Designing a minibinder against a Streptomyces DUF6907 domain-containing protein

Target sequence, possibly a single domain of the protein: MNEPRTVTLATVDHGDVTVPEPAWCAGHDDHVPVHRSDLTHYGPETTLAFRGTVLHRFLIGQAPYAALDTRELCGYLLQEEYAVSITPADLDAFAAALVEHAAVLRHQARELSVLLAGGAQ

Starting binder, 94 residues: SLKKALEYYAAGLANSFRVEYESAKGDEEKRKEIVEIIKEKLKVLAKQVAEGEEKEKLLKKVEKILKKIVEEEDEAAYKELYQVFVKYIDKAFN

Predicted structure:
């Protein structure tokens, strides 16, 4: 393909805006109109969930027209509050979930580094 | 899903506001501009998650939280800003 993939997204302040869509973008099927400066591409989500509660969420993303934050490709990390009483067995299970999630985040950090290095080309 | 997209949007607004507002310490004119920008963006988000009386309640809570940030320099209030929208998002989609 000689031209980059694009997507057209409705905004509340600039009508429909056509922007490049990165290969890692998970898509915009659920897009709601926002300011152009808030248009954001998100990659696939990685989560830590324990006993039915999502505690951490991570994805890579980019807001190419950001007014208040970086316009560079970056990671978005979202941490939720969690306050529970826990048994010894559940504490062991939680520890195992944390170890597995940490490994996933380290992989995501490497993928992000590769994407940033490729963008420097 | 739409619910997840709105949650990331809310988190992004709260975080970008925190970063820009904190970095503009000492520049009152810039800080006023940042506050006006975030107020407009939060109104857009509020329309997506609430209507009528519920939207007005949400906007009043947002105004109170912003006051904590601007007048009291309450660092926990950025998280409150995100959490109030999560609460309304949960209500709208359940």
């Amino acid at each position: 393909m000689n031209e980059p993939r694009t997507v057209t997204l409705a905004t509340v302040d600039h009508g429909d805006v056509t922007v490049p869509e990165p290969a890692w973008c998970a898509g915009h099927d659920d897009h709601v109109p926002v300011h152009r400066s808030d248009l954001t591409h998100y990659g696939p989500e990685t989560t830590l969930a324990f006993r039915g509660t999502v505690l951490h969420r991570f994805l890579i993303g980019q807001a190419p027209y950001a007014a208040l934050d970086t316009r560079e490709l970056c990671g978005y990390l979202l941490q939720e509050e969690y306050a529970v009483s826990i048994t010894p067995a559940d504490l062991d299970a939680f520890a195992a979930a944390l170890v597995e999630h940490a490994a996933v985040l380290r992989h995501q950090a490497r993928e992000l580094s590769v994407l940033l290095a490729g963008g420097a080309q | 899903s739409l619910k997840k997209a709105l949650e990331y949007y809310a988190a992004g607004l709260a975080n970008s506001f925190r970063v820009e507002y904190e970095s503009a310490k000492g520049d009152e004119e810039k800080r006023k501009e940042i506050v006006e920008i975030i107020k407009e963006k939060l109104k857009v988000l509020a329309k997506q998650v609430a209507e009528g009386e519920e939207k007005e309640k949400l906007l009043k809570k947002v105004e109170k939280i912003l006051k904590k940030i601007v007048e009291e320099e309450d660092e926990a209030a950025y998280k409150e800003l995100y959490q109030v929208f999560v609460k309304y998002i949960d209500k709208a989609f359940n």

The target site combines a loop running through Asp30, Val32, Pro33 and Val34, a helical stretch with Ser37 and Asp38, and strands carrying Arg57, Leu59, Tyr76, Leu78 and Glu80. Loop residues Tyr42, Glu45, Leu68, Asp69 and Glu81 also take part. The binder meets this surface with helices 1, 2 and 4.

All structures and binding outcomes here come from computation, and none has been measured. Each mutant is made from the running best and compared with it, beginning with the starting binder.

1. Binder Lys4, in helix 1, lies against target Glu45 and forms a salt bridge with it. Does K4N impair binding to the target? Prediction: No; binding is left intact. Asn4 hydrogen-bonds to target Glu45 and Arg57, so either these bonds compensate or the salt bridge contributes little. The running best keeps Lys4.

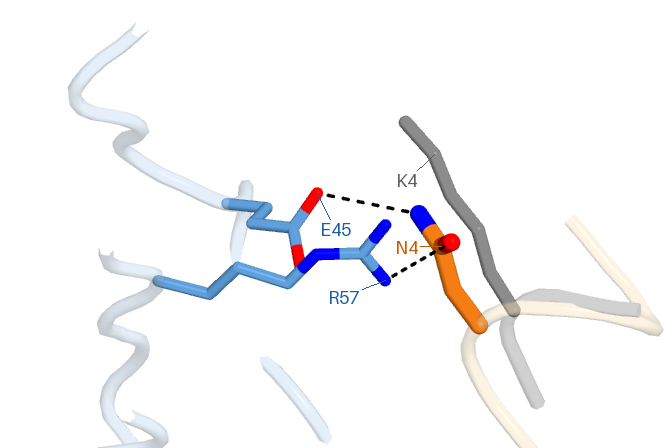
K4N with target Glu45 and Arg57, showing the old side chain in gray, the new one in orange and target residues in blue. In every panel, a dashed line is a polar contact in that particular model; a bond that most other predictions lack is treated as absent in the text.

2. Binder Leu13, in helix 1, only grazes target Asp38. How does L13Y alter the way the binder recognises the target? Prediction: Recognition worsens, and Leu13 stays. The mutant cannot be placed reliably on the target, so its contacts are unknown. The position may need leucine's particular shape, which an aromatic ring cannot reproduce.

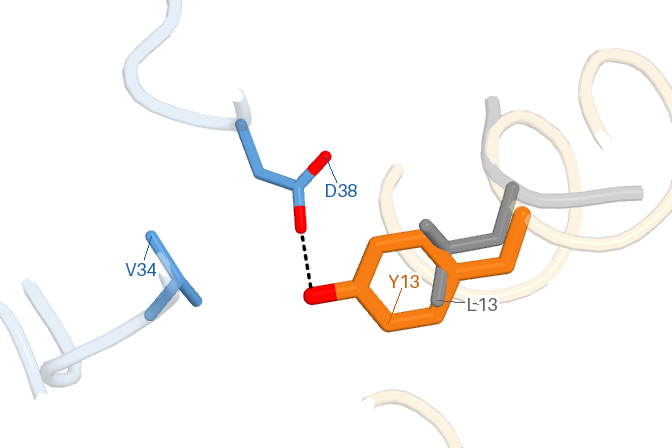
L13Y with target Val34 and Asp38.

3. Binder Lys41, in helix 2, hydrogen-bonds to target Ser37 and rests against Asp38 in a salt bridge. True or false: compared with the running best, K41T changes binding very little. Prediction: False; binding deteriorates, and Lys41 is retained. No dependable arrangement of the complex emerges. Threonine is uncharged and probably too short to replace lysine's bonds to this polar, acidic patch.

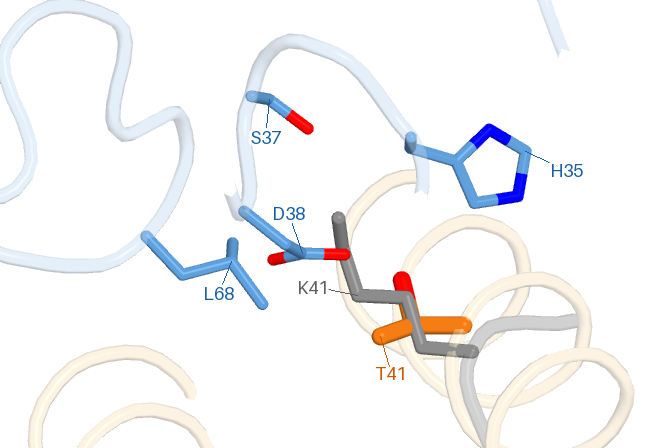
K41T with target His35, Ser37, Asp38 and Leu68.

4. Binder Lys4 pairs its positive charge with target Glu45. Would K4R strengthen how the binder grips the target? Prediction: No, binding stays roughly where it was. Arg4 touches Glu45 without forming the salt bridge, which suggests that this charge pair is dispensable. The replacement is not carried forward.

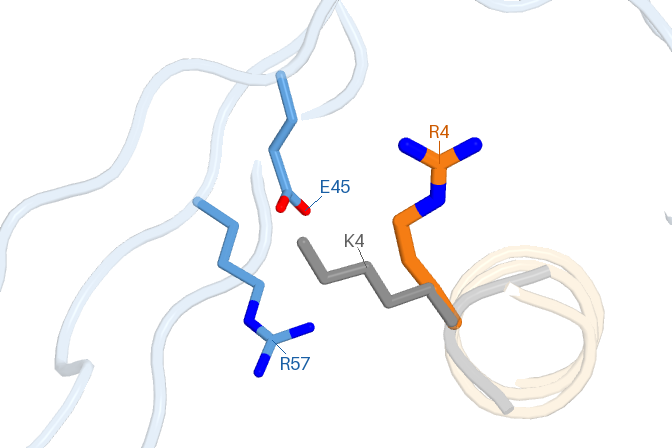
K4R with target Glu45 and Arg57.

5. Binder Gln83, in helix 4, has no consistent contact with the target. Does Q83K impair binding? Prediction: No; binding is about the same, and Gln83 stays. Lys83 reaches target Glu81, but no salt bridge appears despite their opposite charges. A simple touch at the edge of the site probably adds little.

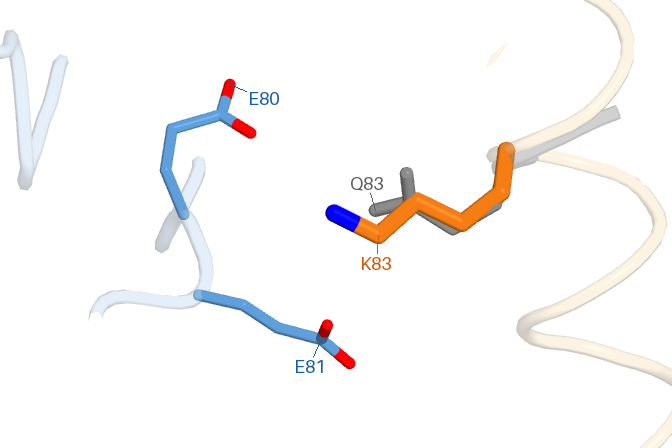
Q83K with target Glu80 and Glu81.

6. Binder Ser1, in the loop at the start of the chain, brushes target Asp30. How does S1D alter recognition of the target? Prediction: Recognition is essentially unchanged, and Ser1 stays. Asp1 makes a backbone hydrogen bond with Asp30, while binder Ile34 settles against target Leu68. A bond at a potentially mobile chain end may be worth little.

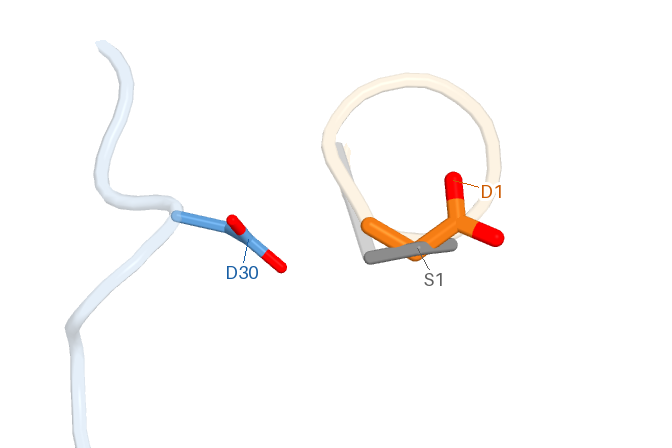
S1D with target Asp30.

7. Binder Glu40, in helix 2, makes only glancing contact with target His35. True or false: compared with the running best, E40N changes binding very little. Prediction: True. Asn40 meets His35 just as lightly, suggesting that the interface does not rely on a negative charge here. The running best keeps Glu40.

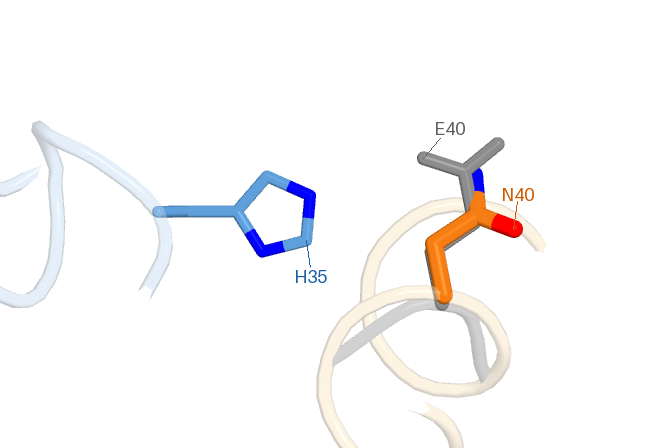
E40N with target His35.

8. Binder Gln83 lacks a regular partner on the target. Would Q83A strengthen the binder's grip? Prediction: No, binding stays at about the same level. Ala83 finds no lasting contact either, and is not adopted. With glutamine, lysine and alanine faring alike, this side chain seems to matter little.

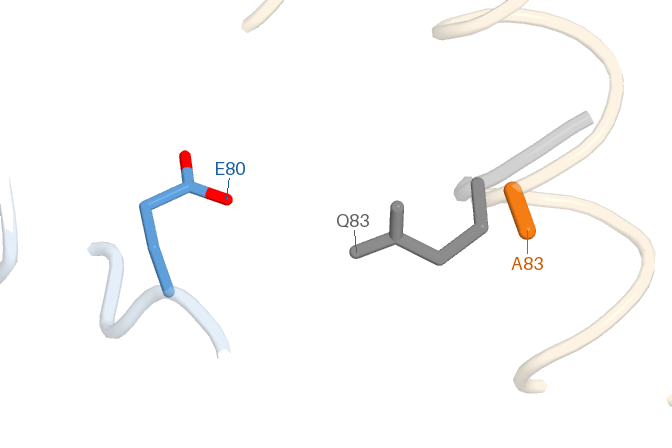
Q83A with target Glu80.

9. Binder Tyr8, in helix 1, nestles among target Tyr42, Glu45, Arg57 and Leu59 and hydrogen-bonds to Glu45. Does Y8E impair binding to the target? Prediction: Yes, binding is impaired, and Tyr8 stays. The mutant has no trustworthy modelled position on the target. Glutamate probably gives up the ring's broad packing while bringing a negative charge close to Glu45.

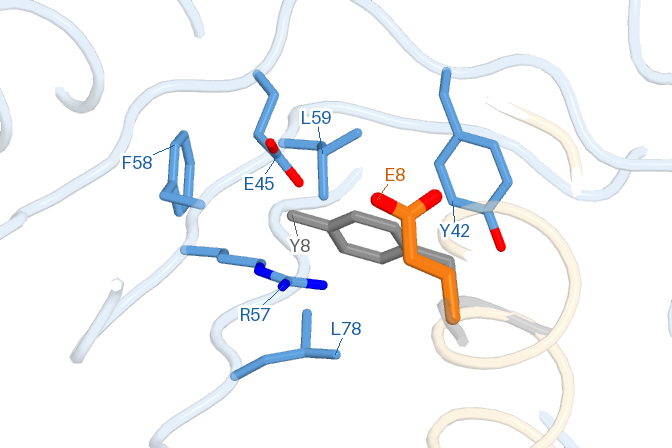
Y8E with target Tyr42, Glu45, Arg57, Phe58, Leu59 and Leu78.

10. Binder Lys4 still forms its salt bridge with target Glu45. How does the charge reversal K4E alter recognition? Prediction: Recognition is about the same, and Lys4 stays. Glu4 sits near the like-charged Glu45, and binder Lys79 no longer leans on target Glu81. Tolerance of asparagine, arginine and glutamate suggests that position 4 contributes little, perhaps because water screens its charge.

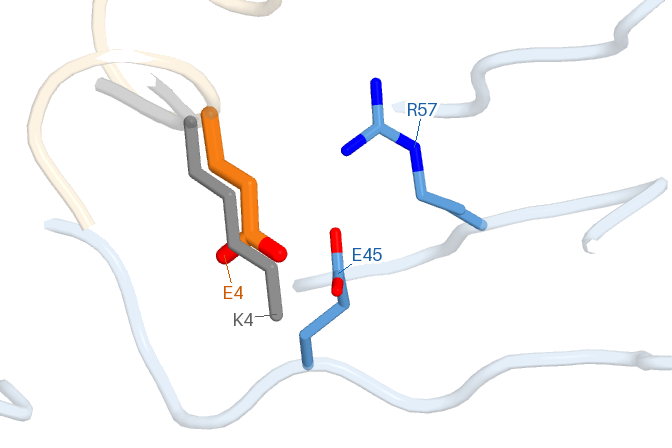
K4E with target Glu45 and Arg57.

11. Binder Ser16, in helix 1, sits against target Leu68 and Asp69. True or false: compared with the running best, S16M changes binding very little. Prediction: True. Met16 keeps the Leu68 contact and loses the one with Asp69. A better hydrophobic match to leucine may offset that loss. The running best keeps Ser16.

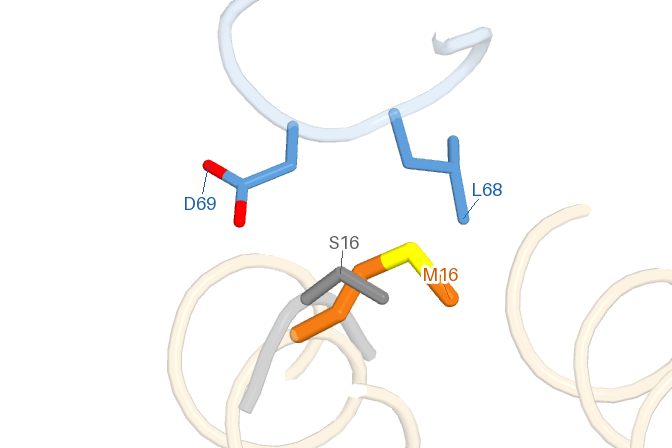
S16M with target Leu68 and Asp69.

12. Binder Gln48, in helix 2, rests on target Val32. Would Q48Y strengthen how the binder grips the target? Prediction: Yes, it strengthens binding greatly. Tyr48 covers both Val32 and Pro33 of the target and hydrogen-bonds to the Pro33 backbone. Tyrosine probably suits this loop because its flat ring can lie against nonpolar side chains while its hydroxyl reaches a backbone carbonyl. This mutant becomes the running best.

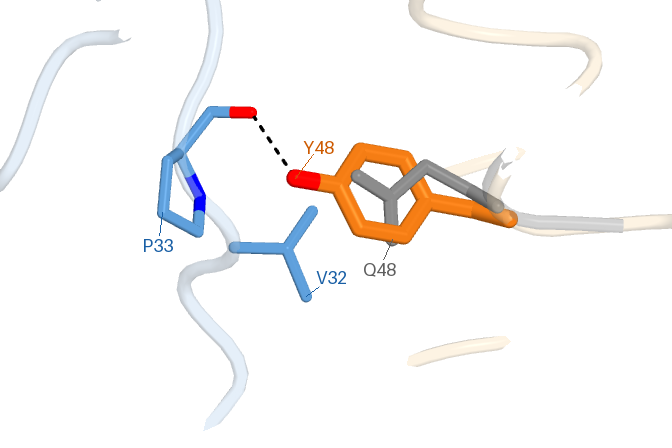
Q48Y with target Val32 and Pro33.

13. In the running best, which now carries Tyr48, binder Leu13 scarcely reaches target Asp38. Does L13I impair binding? Prediction: Yes, binding is impaired, and Leu13 stays. Ile13 has no persistent target contact, and the contacts of binder Leu2 with target Val32 and binder Val44 with target Val34 disappear. Since tyrosine also fares worse, leucine's shape may help set the binder's helices in position.

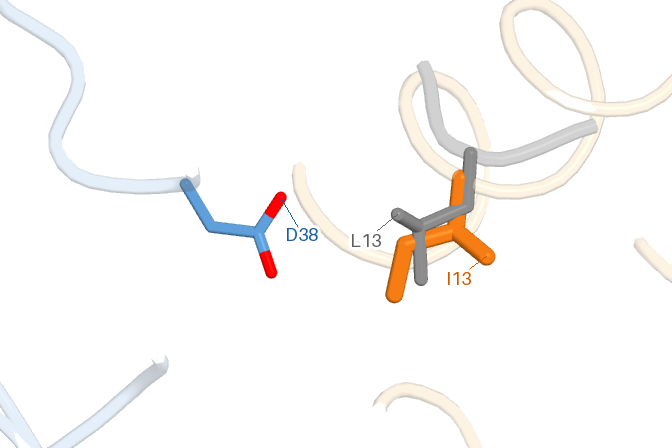
L13I with target Asp38.

14. Binder Ile34, in helix 2, skims target Leu68. How does I34V alter the way the binder recognises the target? Prediction: Recognition is essentially unchanged. Val34 keeps the same faint contact, so isoleucine's extra carbon seems to do little for the interface. The replacement is not kept.

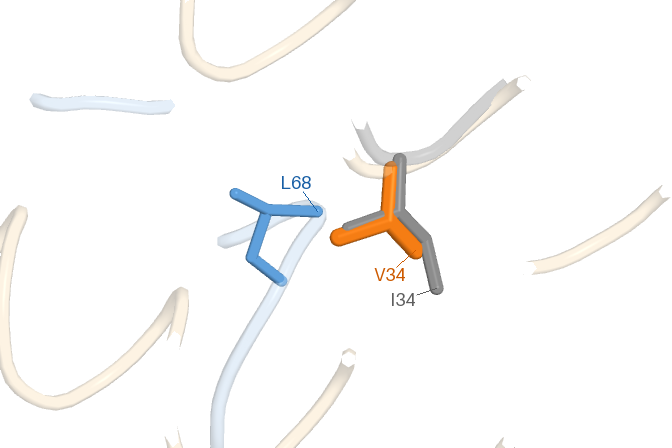
I34V with target Leu68.

15. Binder Asn15, in helix 1, is in marginal contact with target Asp69. True or false: compared with the running best, N15F changes binding very little. Prediction: False; binding deteriorates, and Asn15 stays. Phe15 finds no stable partner, while binder Leu2 and Val44 lose their respective contacts with target Val32 and Val34. The bulky ring may shift how the binder sits without adding useful packing.

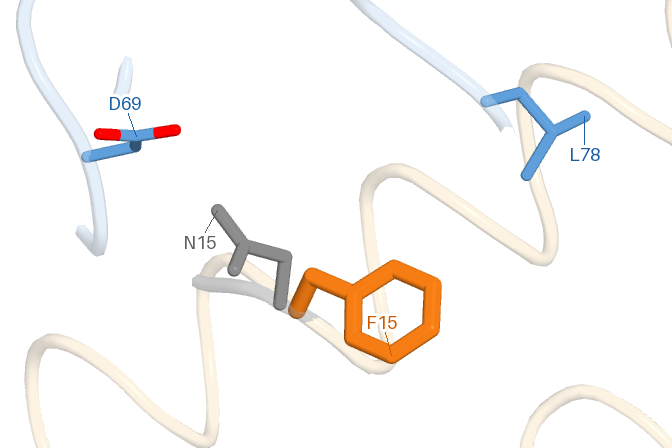
N15F with target Asp69 and Leu78.

16. Binder Ala11, in helix 1, presents its methyl group to target Leu78. Would A11L strengthen the binder's grip? Prediction: No, it weakens the grip, and Ala11 stays. Leu11 still meets Leu78, but binder Leu2, Lys4 and Val44 lose their packing against target Val32, Glu45 and Val34, respectively. There is probably too little room for leucine, which would then lever other parts of the interface apart.

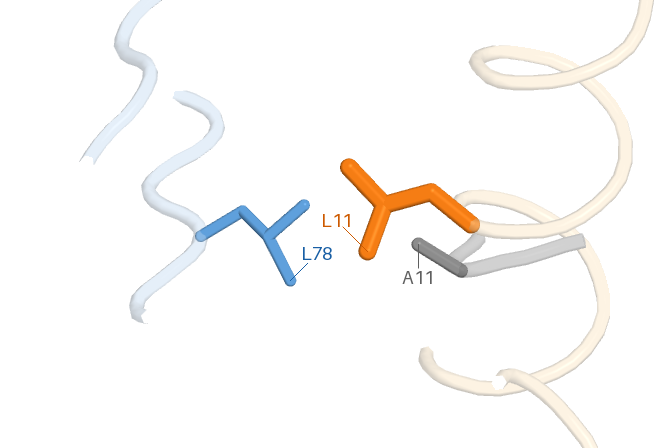
A11L with target Leu78.

17. Binder Leu2, in helix 1, lies against target Val32. Does L2K impair binding? Prediction: No; binding is left intact. Lys2 also touches Val32, its hydrocarbon stem plausibly standing in for leucine. Binder Glu20 gains contact with target Asp69 and a hydrogen bond to its backbone, while binder Val44 trades target Val34 for Val12. The running best keeps Leu2.

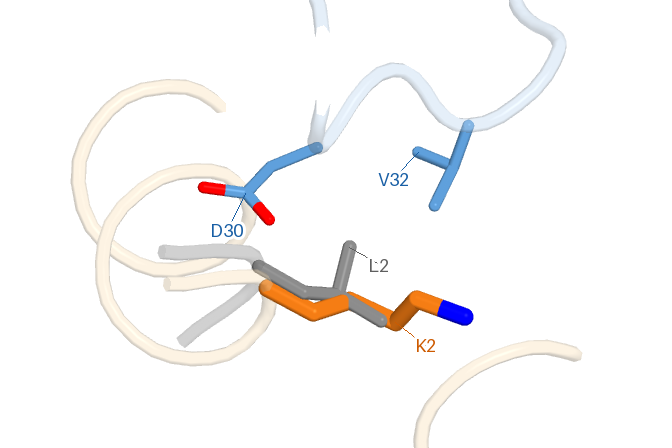
L2K with target Asp30 and Val32.

18. Binder Ala5, in helix 1, makes no sustained contact with the target. How does A5R alter recognition? Prediction: Recognition improves greatly. Arg5 forms a salt bridge with target Asp30, lies against Asp30 and Tyr42, and hydrogen-bonds to the backbones of Gly27 and Thr40. Elsewhere, binder Glu20 gains a hydrogen bond to the target's Asp69 backbone, and binder Tyr82 loses contact with target Leu78. Arginine's length probably bridges a gap, delivering a charged group that can donate several hydrogen bonds to an acidic spot. This mutant, with both Arg5 and Tyr48, becomes the running best.

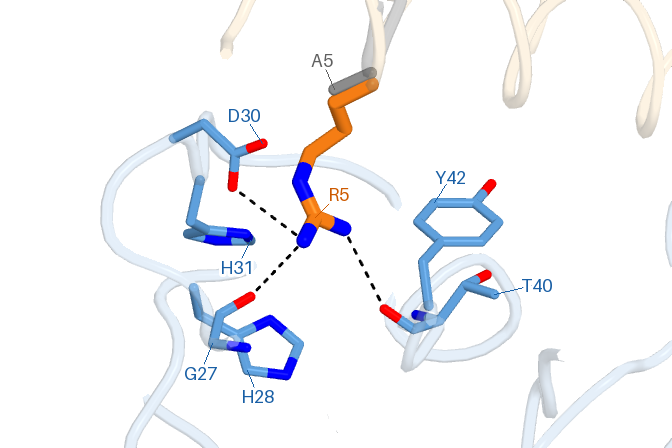
A5R with target Gly27, His28, Asp30, His31, Thr40 and Tyr42.

19. Binder Tyr8 now contacts target Tyr42, Glu45, Arg57, Leu59, Tyr76 and Leu78, and hydrogen-bonds to Glu45. True or false: compared with the running best, Y8F changes binding very little. Prediction: False; binding deteriorates, and Tyr8 stays. Phe8 loses both the bond and the packing with Glu45 but keeps its other neighbours. Binder Lys4 also stops resting on Glu45, while binder Glu7 and Tyr82 gain packing against target Arg57 and Leu78, respectively. Only a hydroxyl is removed, so its bond to Glu45 is likely to matter.

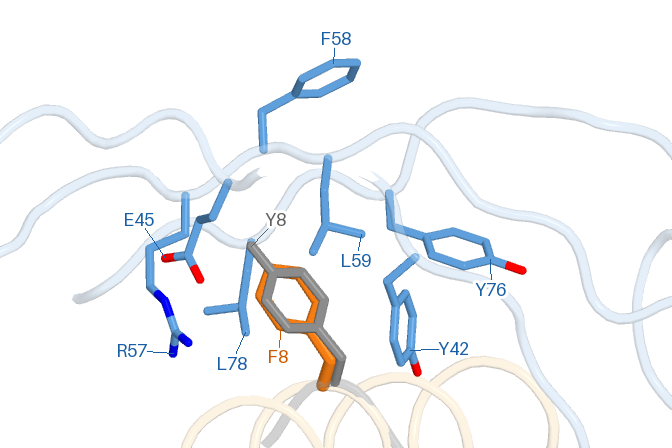
Y8F with target Tyr42, Glu45, Arg57, Phe58, Leu59, Tyr76 and Leu78.

The best design overall is A5R+Q48Y. It is predicted to bind far better than the starting binder, and its interface is modelled with confidence.

Final sequence: SLKKRLEYYAAGLANSFRVEYESAKGDEEKRKEIVEIIKEKLKVLAKYVAEGEEKEKLLKKVEKILKKIVEEEDEAAYKELYQVFVKYIDKAFN

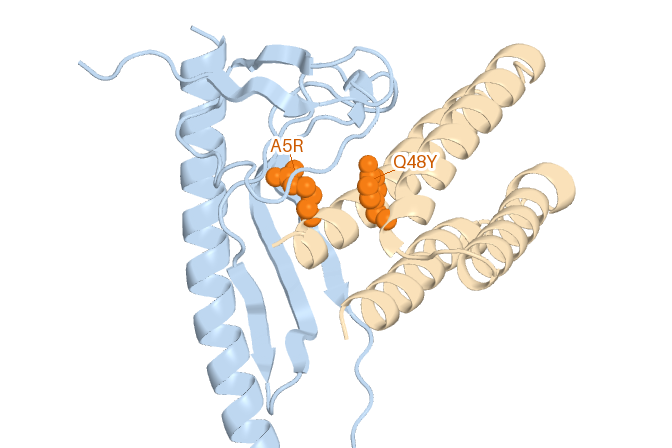
The whole final complex, with the target in pale blue, the binder in pale orange and the side chains that differ from the start as orange spheres.

The predictions favor a binder anchored at positions 5, 8, 41 and 48, each combining packing with a polar bond. Arg5 supplies a long, positive side chain for target Asp30 and the nearby backbone. Tyr8 offers a ring to the patch around target Tyr42 and Leu59, and a hydroxyl to Glu45. Lys41 has the reach and charge for target Ser37 and Asp38, while Tyr48 covers target Val32 and Pro33 and bonds to the backbone there. Binder Glu7, Tyr9, Glu20, Ile37, Val44, Lys79 and Tyr82 add modelled contacts whose importance is untested.

The predictions disfavor glutamate or phenylalanine at binder position 8, threonine at 41, and the added bulk of leucine at 11 or phenylalanine at 15. They also favor keeping Leu13, slight as its target contact is. Binder positions 1, 2, 4, 16, 34, 40 and 83 accept the replacements tried with little computed effect, even when a salt bridge is lost or a new contact appears.